Student: The target is the RlpA-like protein double-psi beta-barrel domain-containing protein from Sphaerobolus stellatus: MFIPTSVKKFSCVLLSVVYILLESVHSSPVASGEDRTLRRTNSVQKRERATWFVTGIGACGNFNVNSDFIIALSIPQYANGANCGKGVTITYNGVTAHATVADECPGCPEGAIDLTEGLFTFLAGSLSVGVIDVEWSFDE

The starting nanobody is: QVQLVESGGGLVQAGGSLRLSCAASGFTSPIKQMAWYRQAPGKEREWVAAILFRNGTIKYADSVKGRFTISRDNAKNTVYLQMNSLKPEDTAVYYCYVVSDSRYWGQGTQVTVSA

The two are predicted to dock like this:
């Protein structure tokens, strides 16, 4: 039997085969149409505005310093404190951070978040960037 | 429209006292928090004391506990900071901070504590 001993290494061969097939399709009659369809199906992502603020006592009632990784939520998502202490995951340009809900941002539109100075600097590299577009969600 | 007016800053010798006031006016949305922050030259602005309006909770930074007292005048939307046993390390610009429909900062009042 030709297959039984090399099944565990099949993934490496499959990756190579996929790479070769993609290259050979270059001269295909409708490669551009197929390629565009794949890009269109993968392009829809919701990003949210993230800003930064100076922390102290937040609406959740705890003290935080500017180096802590915490966020403030819009009024609807703060939900009168129901989401206090929940973890969130934030991604910006391939950089991922984990933070905790600690405050309410009354000026934030729903979906936007306000970050501590330390968290913003970690994601964006500098506070002078001012505003970034992030993907974020509550942790499970 | 929104105005925050700090007063009560000045020069005082170590061990002395000052009382800061912050009068808040022009707010059309409920105030959620009033607080004091301070900033010494070359340092980050730091939180000092706050009143959370939802439940009246009062909190202090560890560096000022037992020396500073935050209070409010319910009739006037005014917050006070009584600063006792002042130290040279308390020298800073003190800022009033208010949360309502946004975050608002006062212009600051200078407190200078001489040795």
């Amino acid at each position: 039997m030709f297959i039984p001993t090399s099944v565990k290494k099949f993934s490496c061969v499959l990756l190579s085969v996929v790479y070769i097939l993609l290259e050979s399709v270059h001269s295909s009659p409708v490669a551009s149409g197929e390629d565009r369809t794949l890009r269109r199906t993968n392009s829809v992502q919701k990003r949210e505005r993230a800003t930064w603020f100076v922390t102290g006592i937040g609406a959740c009632g705890n003290f935080n310093v500017n180096s802590d990784f915490i966020i403030a939520l819009s009024i609807p998502q703060y939900a009168n404190g129901a989401n206090c202490g929940k973890g969130v995951t934030i991604t910006y340009n391939g950089v991922t951070a984990h933070a905790t809900v600690a405050d309410e941002c009354p000026g934030c539109p729903e979906g936007a978040i306000d970050l501590t100075e330390g968290l913003f600097t970690f994601l964006a590299g500098s506070l002078s960037v001012g505003v970034i577009d992030v993907e974020w969600s509550f942790d499970e | 429209q929104v105005q925050l007016v700090e007063s009560g800053g000045g020069l005082v010798q170590a061990g002395g006292s000052l009382r800061l006031s912050c009068a808040a006016s022009g707010f059309t949305s409920p105030i959620k928090q009033m607080a004091w922050y301070r900033q010494a030259p070359g340092k980050e602005r730091e939180w000092v004391a706050a009143i959370l309006f939802r439940n009246g909770t009062i909190k202090y930074a560890d560096s000022v506990k037992g020396r500073f007292t935050i209070s409010r005048d319910n009739a006037k939307n005014t917050v006070y900071l009584q600063m006792n046993s002042l130290k040279p390390e308390d020298t800073a610009v003190y800022y009033c901070y208010v949360v309502s429909d946004s975050r608002y900062w006062g212009q600051g009042t200078q407190v200078t504590v001489s040795a």

Where do they meet?

Tutor: Mostly along two stretches of target loop: Phe53 to Phe63, which includes the hydrophobic Ile57, and Asp103 to Gly107, whose acidic residues lie near Asp114. The nanobody uses its three CDR loops and framework residues such as Tyr37 and Trp47. Numbering is sequential along each chain, without an antibody scheme. All structures and outcomes here are computed, and none is measured. Each candidate is compared with the template, the best design so far.

Student: What does L52F/R54K do? In CDR2, Leu52 rests against the target's Ile57, and Arg54 makes no lasting contact.

Tutor: It is favored by the calculation and becomes the template. Phe52 covers the target's Ile57 and Gly58, while Lys54 stays free. The binder's Lys59 gains a hydrogen bond to the target's Gly61 backbone, and its Gln33 loses one to the Ile57 backbone. The broader ring may suit this loop, though neither mutation is isolated.

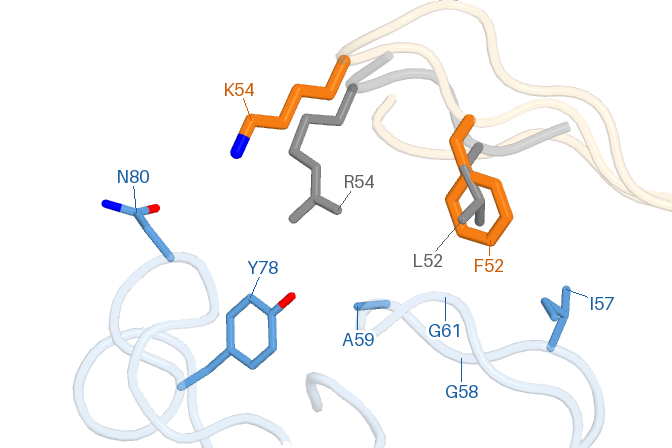
L52F/R54K near the target's Ile57 and Gly58, with old side chains gray, new ones orange and target residues blue. In every panel, a dashed line is a polar contact in that particular model; only those that persist from model to model count as bonds in the text.

Student: And R103P? Arg103 in CDR3 touches the target's Phe53 and Cys105, forms salt bridges with Asp103 and Asp114, and hydrogen-bonds to the Glu104 backbone.

Tutor: The predicted loss is large, and the model cannot place the binder reliably. Proline removes both charge and reach, and may also distort the loop.

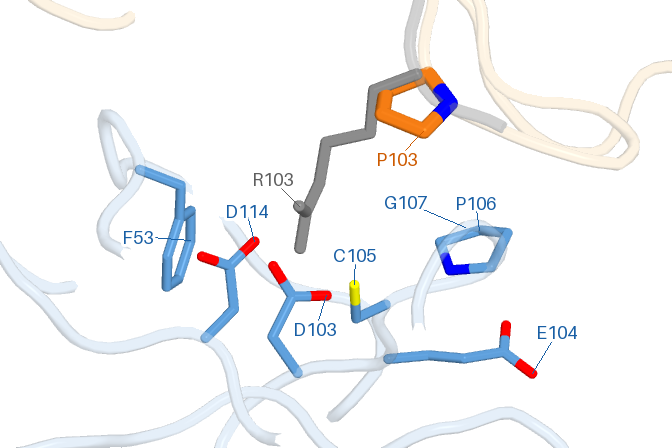
R103P overlaid on the template's pose, near the target's Phe53, Asp103 and Asp114.

Student: How about F52R, replacing the ring over the target's Ile57 and Gly58?

Tutor: It scores far below the template, with no dependable binding mode. A charged group is probably a poor partner for that nonpolar surface.

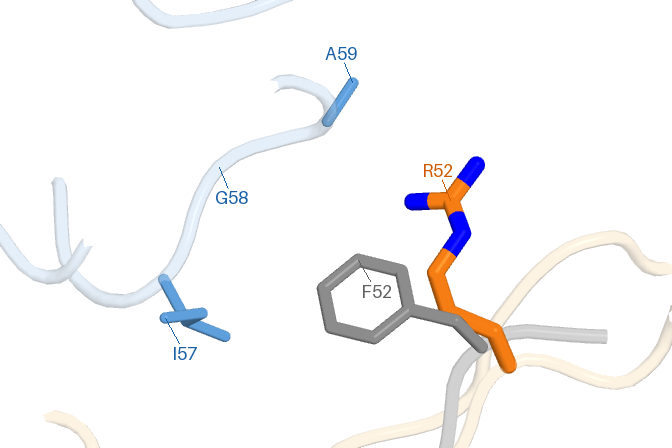
F52R overlaid on the template's pose, near the target's Ile57, Gly58 and Ala59.

Student: Gln33 in CDR1 now only grazes the target's Ile57. What happens with Q33R?

Tutor: A large predicted gain makes this the new template. Arg33 lies against the target's Gly58 and forms a salt bridge with Asp103. Its length and positive charge likely let it reach an acid that glutamine leaves unused.

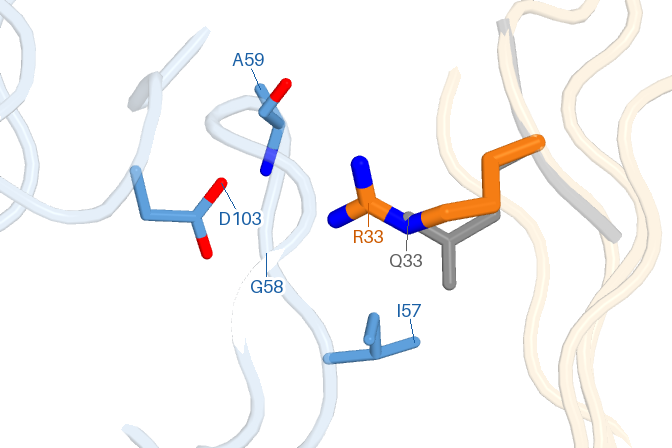
Q33R, with the old binder overlaid on the new pose, near the target's Gly58 and Asp103.

Student: What about R103V, at the arginine paired with the target's Asp103 and Asp114?

Tutor: It underperforms badly in silico. Val103 merely brushes the target's Pro106, and the binder's Trp105 loses contact with the target's Val54. A short, neutral side chain presumably cannot stand in for the salt bridges.

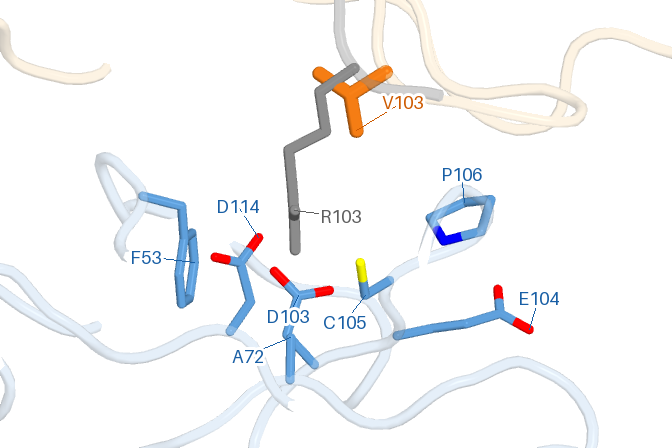
R103V near the target's Asp103, Pro106 and Asp114.

Student: How does K32Y/K59V fare? Lys32 in CDR1 pairs with the target's Glu104, while Lys59 in CDR2 touches Ile57 and bonds to the Gly61 backbone.

Tutor: It is disfavored by the calculation. Tyr32 trades the salt bridge for contact with the target's Pro106, and Val59 keeps Ile57 but cannot make the hydrogen bond. Either change could be responsible.

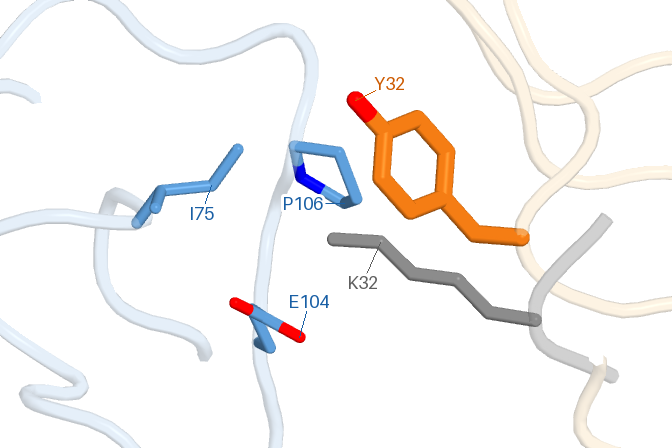
K32Y near the target's Ile75, Glu104 and Pro106.

Student: And F52I, where the ring covers the target's Ile57 and Gly58?

Tutor: That is predicted to be strongly deleterious. Ile52 hardly reaches the target's Ile57, which the binder's Lys59 also leaves, and the binder's Trp105 loses the target's Val54. Hydrophobicity alone seems insufficient: a branched side chain may not lie across the loop as a flat ring does.

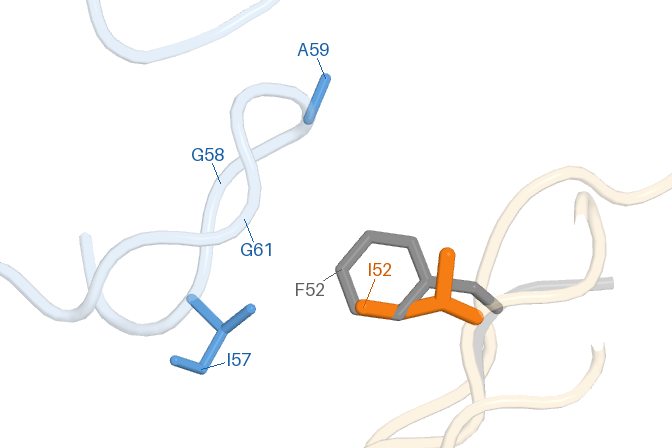
F52I near the target's Ile57 and Gly58.

Student: What comes of R33M/R103T? Both arginines pair with the target's Asp103, and Arg103 also reaches Asp114.

Tutor: The candidate scores far below the template and has no trustworthy pose. Removing both positive charges likely leaves these acids without partners, though the two effects cannot be separated.

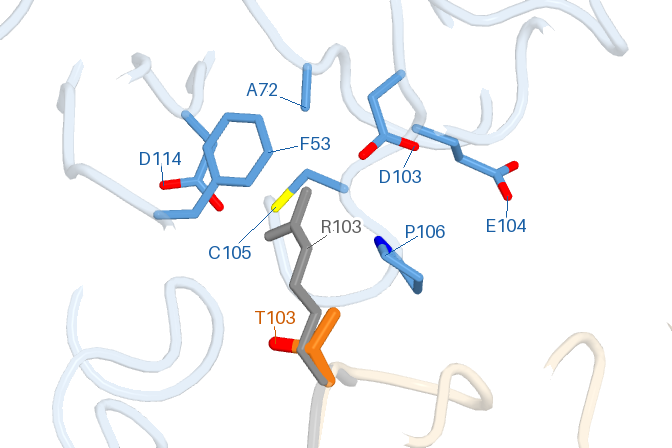
R103T overlaid on the template's pose, near the target's Asp103 and Asp114.

Student: Arg103 touches the target's Phe53 as well as the acids. What does R103F give?

Tutor: A large predicted loss. The new ring meets the target's Phe53 and Pro106, but the salt bridges and hydrogen bond disappear, and the binder's Lys59 leaves the target's Ile57. Nonpolar contact apparently cannot make up for the charge.

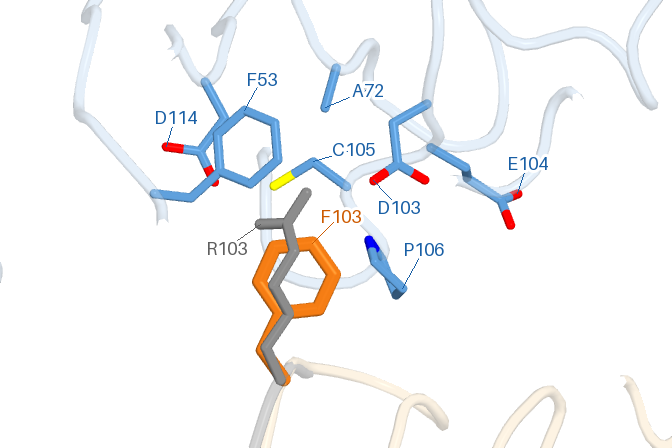
R103F near the target's Phe53, Pro106 and Asp114.

Student: And R103Y/Y104E? This replaces the same salt-bridging arginine and its CDR3 neighbor Tyr104, which has no stable contact.

Tutor: The calculation strongly disfavors it. Tyr103 keeps a hydrogen bond to the target's Glu104 backbone and touches Pro106, but forms no salt bridge. The binder's new glutamate finds no partner, and its Trp105 loses the target's Val54. The missing positive charge is a likely cause, and an added acid may compound it.

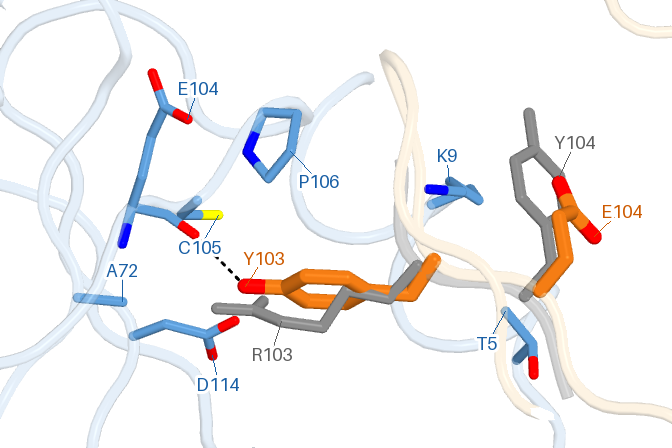
R103Y/Y104E near the target's Glu104, Pro106 and Asp114.

Student: What about K54S/K59F? Lys54 skims the target's Asn80, and Lys59 contacts Ile57 and the Gly61 backbone.

Tutor: It underperforms in silico. Ser54 is out of contact, Phe59 keeps only the target's Ile57, and the binder's Trp105 again loses the target's Val54. As with valine at 59, the missing hydrogen bond may matter, but each comes with a second mutation.

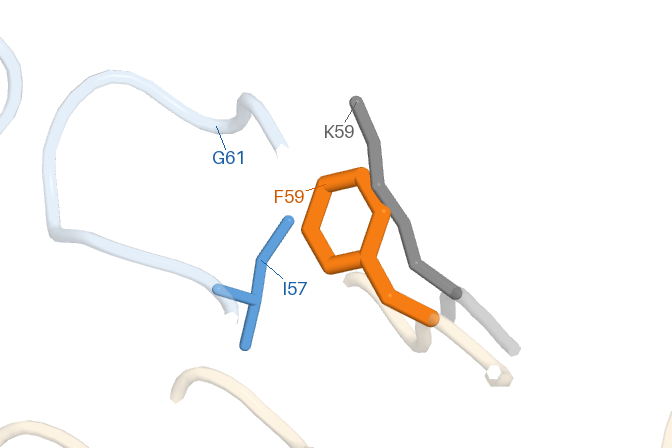
K59F near the target's Ile57 and Gly61.

Student: How about F53L/N55D? Neither the binder's Phe53 nor its Asn55, both in CDR2, engages the target consistently.

Tutor: The pair is predicted to be neutral, so the template stays. Leu53 and Asp55 make no lasting contacts either, which probably explains the tolerance.

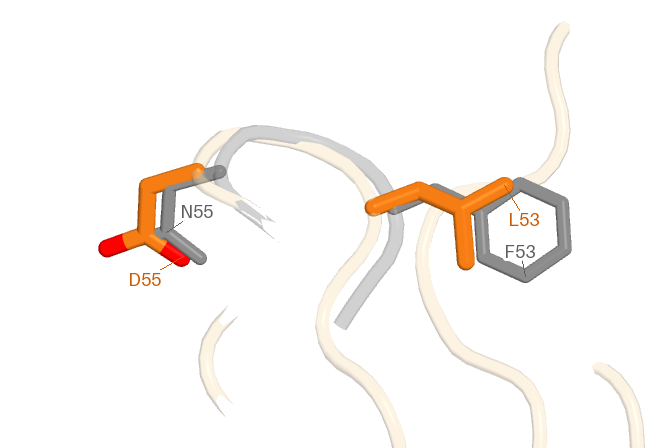
F53L/N55D, with no target residue close enough to draw.

Student: And S102F/R103F? Ser102 in CDR3 lightly touches the target's Pro106 and Gly107, beside the arginine that bridges the acids.

Tutor: It scores far below the template, and its placement is uncertain. R103F alone already brings a large loss, so this says little about Phe102, except that it offers no rescue.

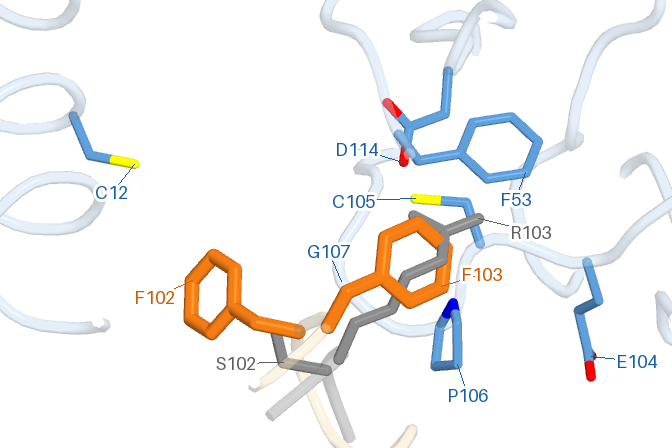
S102F/R103F near the target's Pro106, Gly107 and Asp114.

Student: What does F52W/V99I do? Phe52 covers the target's Ile57 and Gly58, and Val99 in CDR3 sits against Pro106.

Tutor: It is predicted to be highly deleterious. Trp52 keeps the target's Ile57 but loses Gly58, and Ile99 makes only faint contact with Pro106. Both side chains are larger yet touch less, suggesting a poorer fit at one or both positions.

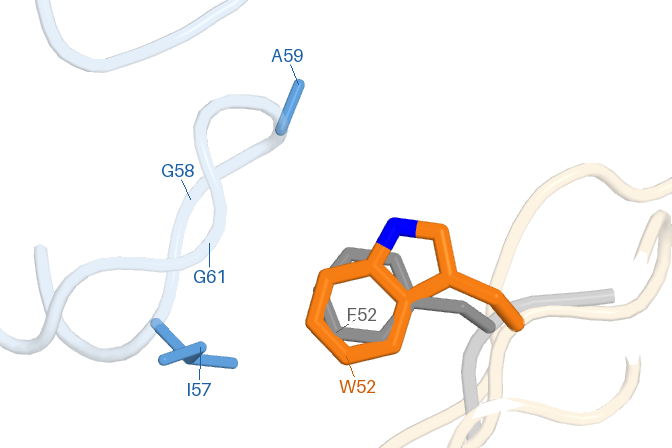
F52W near the target's Ile57 and Gly58.

Student: How does K32H/R103K compare? Lys32 pairs with the target's Glu104, and Arg103 with Asp103 and Asp114.

Tutor: It is a predicted loss, though milder than the earlier changes at 103. His32 touches the target's Pro106, while Lys103 keeps only Phe53 and Asp114. The binder's Phe52 gains the target's Ala59, but Arg33 loses Gly58 and Lys59 loses its bond to Gly61. Retaining the charge may soften the loss, although His32 clouds the comparison.

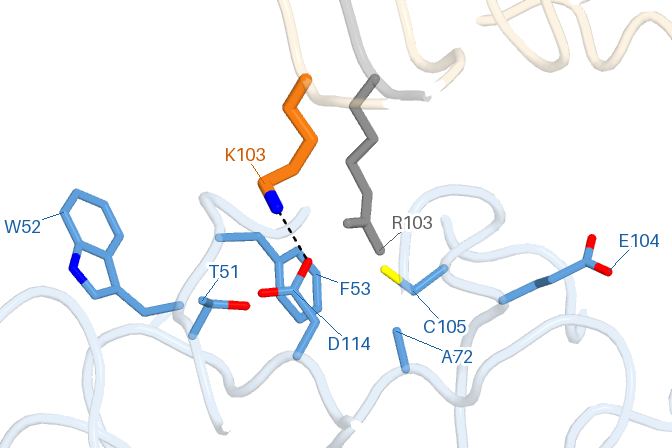
R103K near the target's Phe53 and Asp114.

Student: And R33N/R103K? Arg33 contacts the target's Gly58 and Asp103, and Arg103 spans Asp103 and Asp114.

Tutor: It is heavily disfavored by the calculation, with no reliable pose. Since Lys103 costs less alongside His32 and Arg33, losing Arg33 is the likely extra burden.

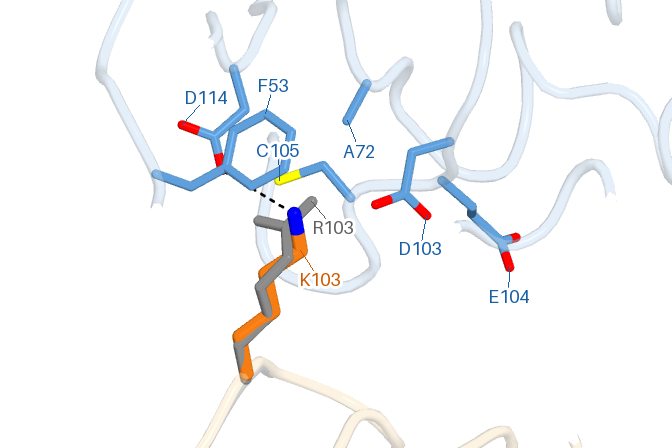
R103K near the target's Phe53, Asp103 and Asp114.

Student: What about K32Y/K59R? Lys32 pairs with the target's Glu104, and Lys59 contacts Ile57 and the Gly61 backbone.

Tutor: It outperforms the template in silico and replaces it. Tyr32 rests against the target's Ile75 and Pro106, and Arg59 keeps both Ile57 and the Gly61 hydrogen bond. The binder's Phe52 gains the target's Ala59, while Arg33 loses Gly58 and Arg103 loses its bridge to Asp103. This differs from K32Y/K59V only at 59, so arginine is preferred to valine there, plausibly because it can bond to the backbone. Whether Tyr32 itself helps remains open.

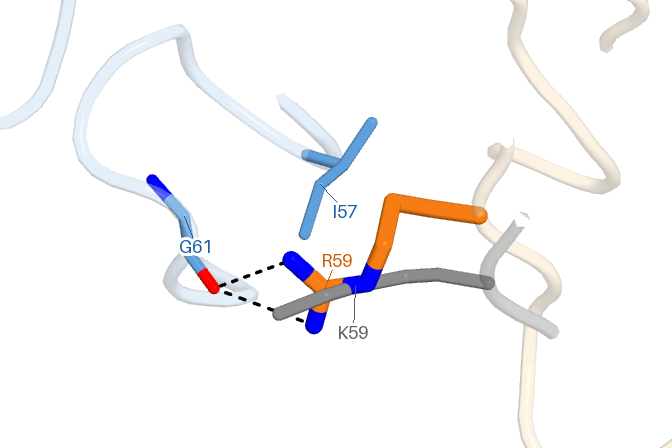
K59R near the target's Ile57 and Gly61.

Student: Which design is best overall?

Tutor: That one, carrying K32Y/Q33R/L52F/R54K/K59R. It scores far above the start, with a confidently predicted interface: QVQLVESGGGLVQAGGSLRLSCAASGFTSPIYRMAWYRQAPGKEREWVAAIFFKNGTIRYADSVKGRFTISRDNAKNTVYLQMNSLKPEDTAVYYCYVVSDSRYWGQGTQVTVSA

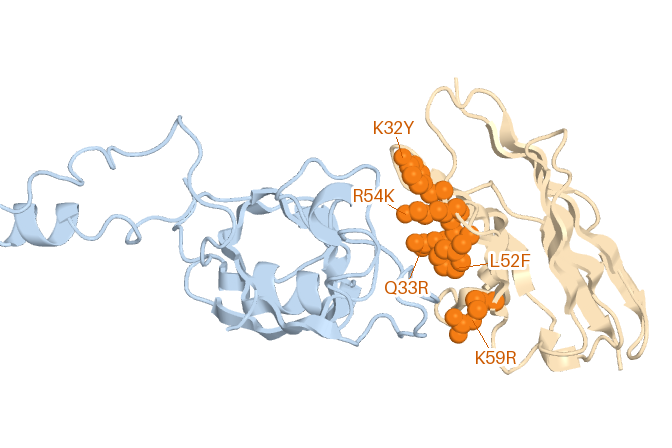
The final complex, with the target pale blue, the binder pale orange and side chains that differ from the start as orange spheres.

Student: So what does this target want from a binder?

Tutor: The predictions favor long, positive side chains facing its acids: the binder's Arg33 at the target's Asp103, and Arg103 at Asp114 and Phe53. Along the target's Ile57 loop, they favor phenylalanine at binder position 52 and a long hydrogen-bond donor at 59 that reaches the Gly61 backbone.

Around this core, the binder's Tyr32 and Val99 cover the target's Pro106. Its Trp47 meets the target's Gly56, Ile57 and Phe63, its Tyr37 and Trp105 meet Val54, and its Lys54 hydrogen-bonds to Asn80, though the individual value of these contacts is untested. Binder positions 53 and 55 appear tolerant.

The calculations argue against replacing Arg103, especially with anything uncharged, and against arginine or isoleucine at 52. Less certainly, because those mutations come in pairs, they also discourage removing the charge at 33, tryptophan at 52 and purely hydrophobic residues at 59.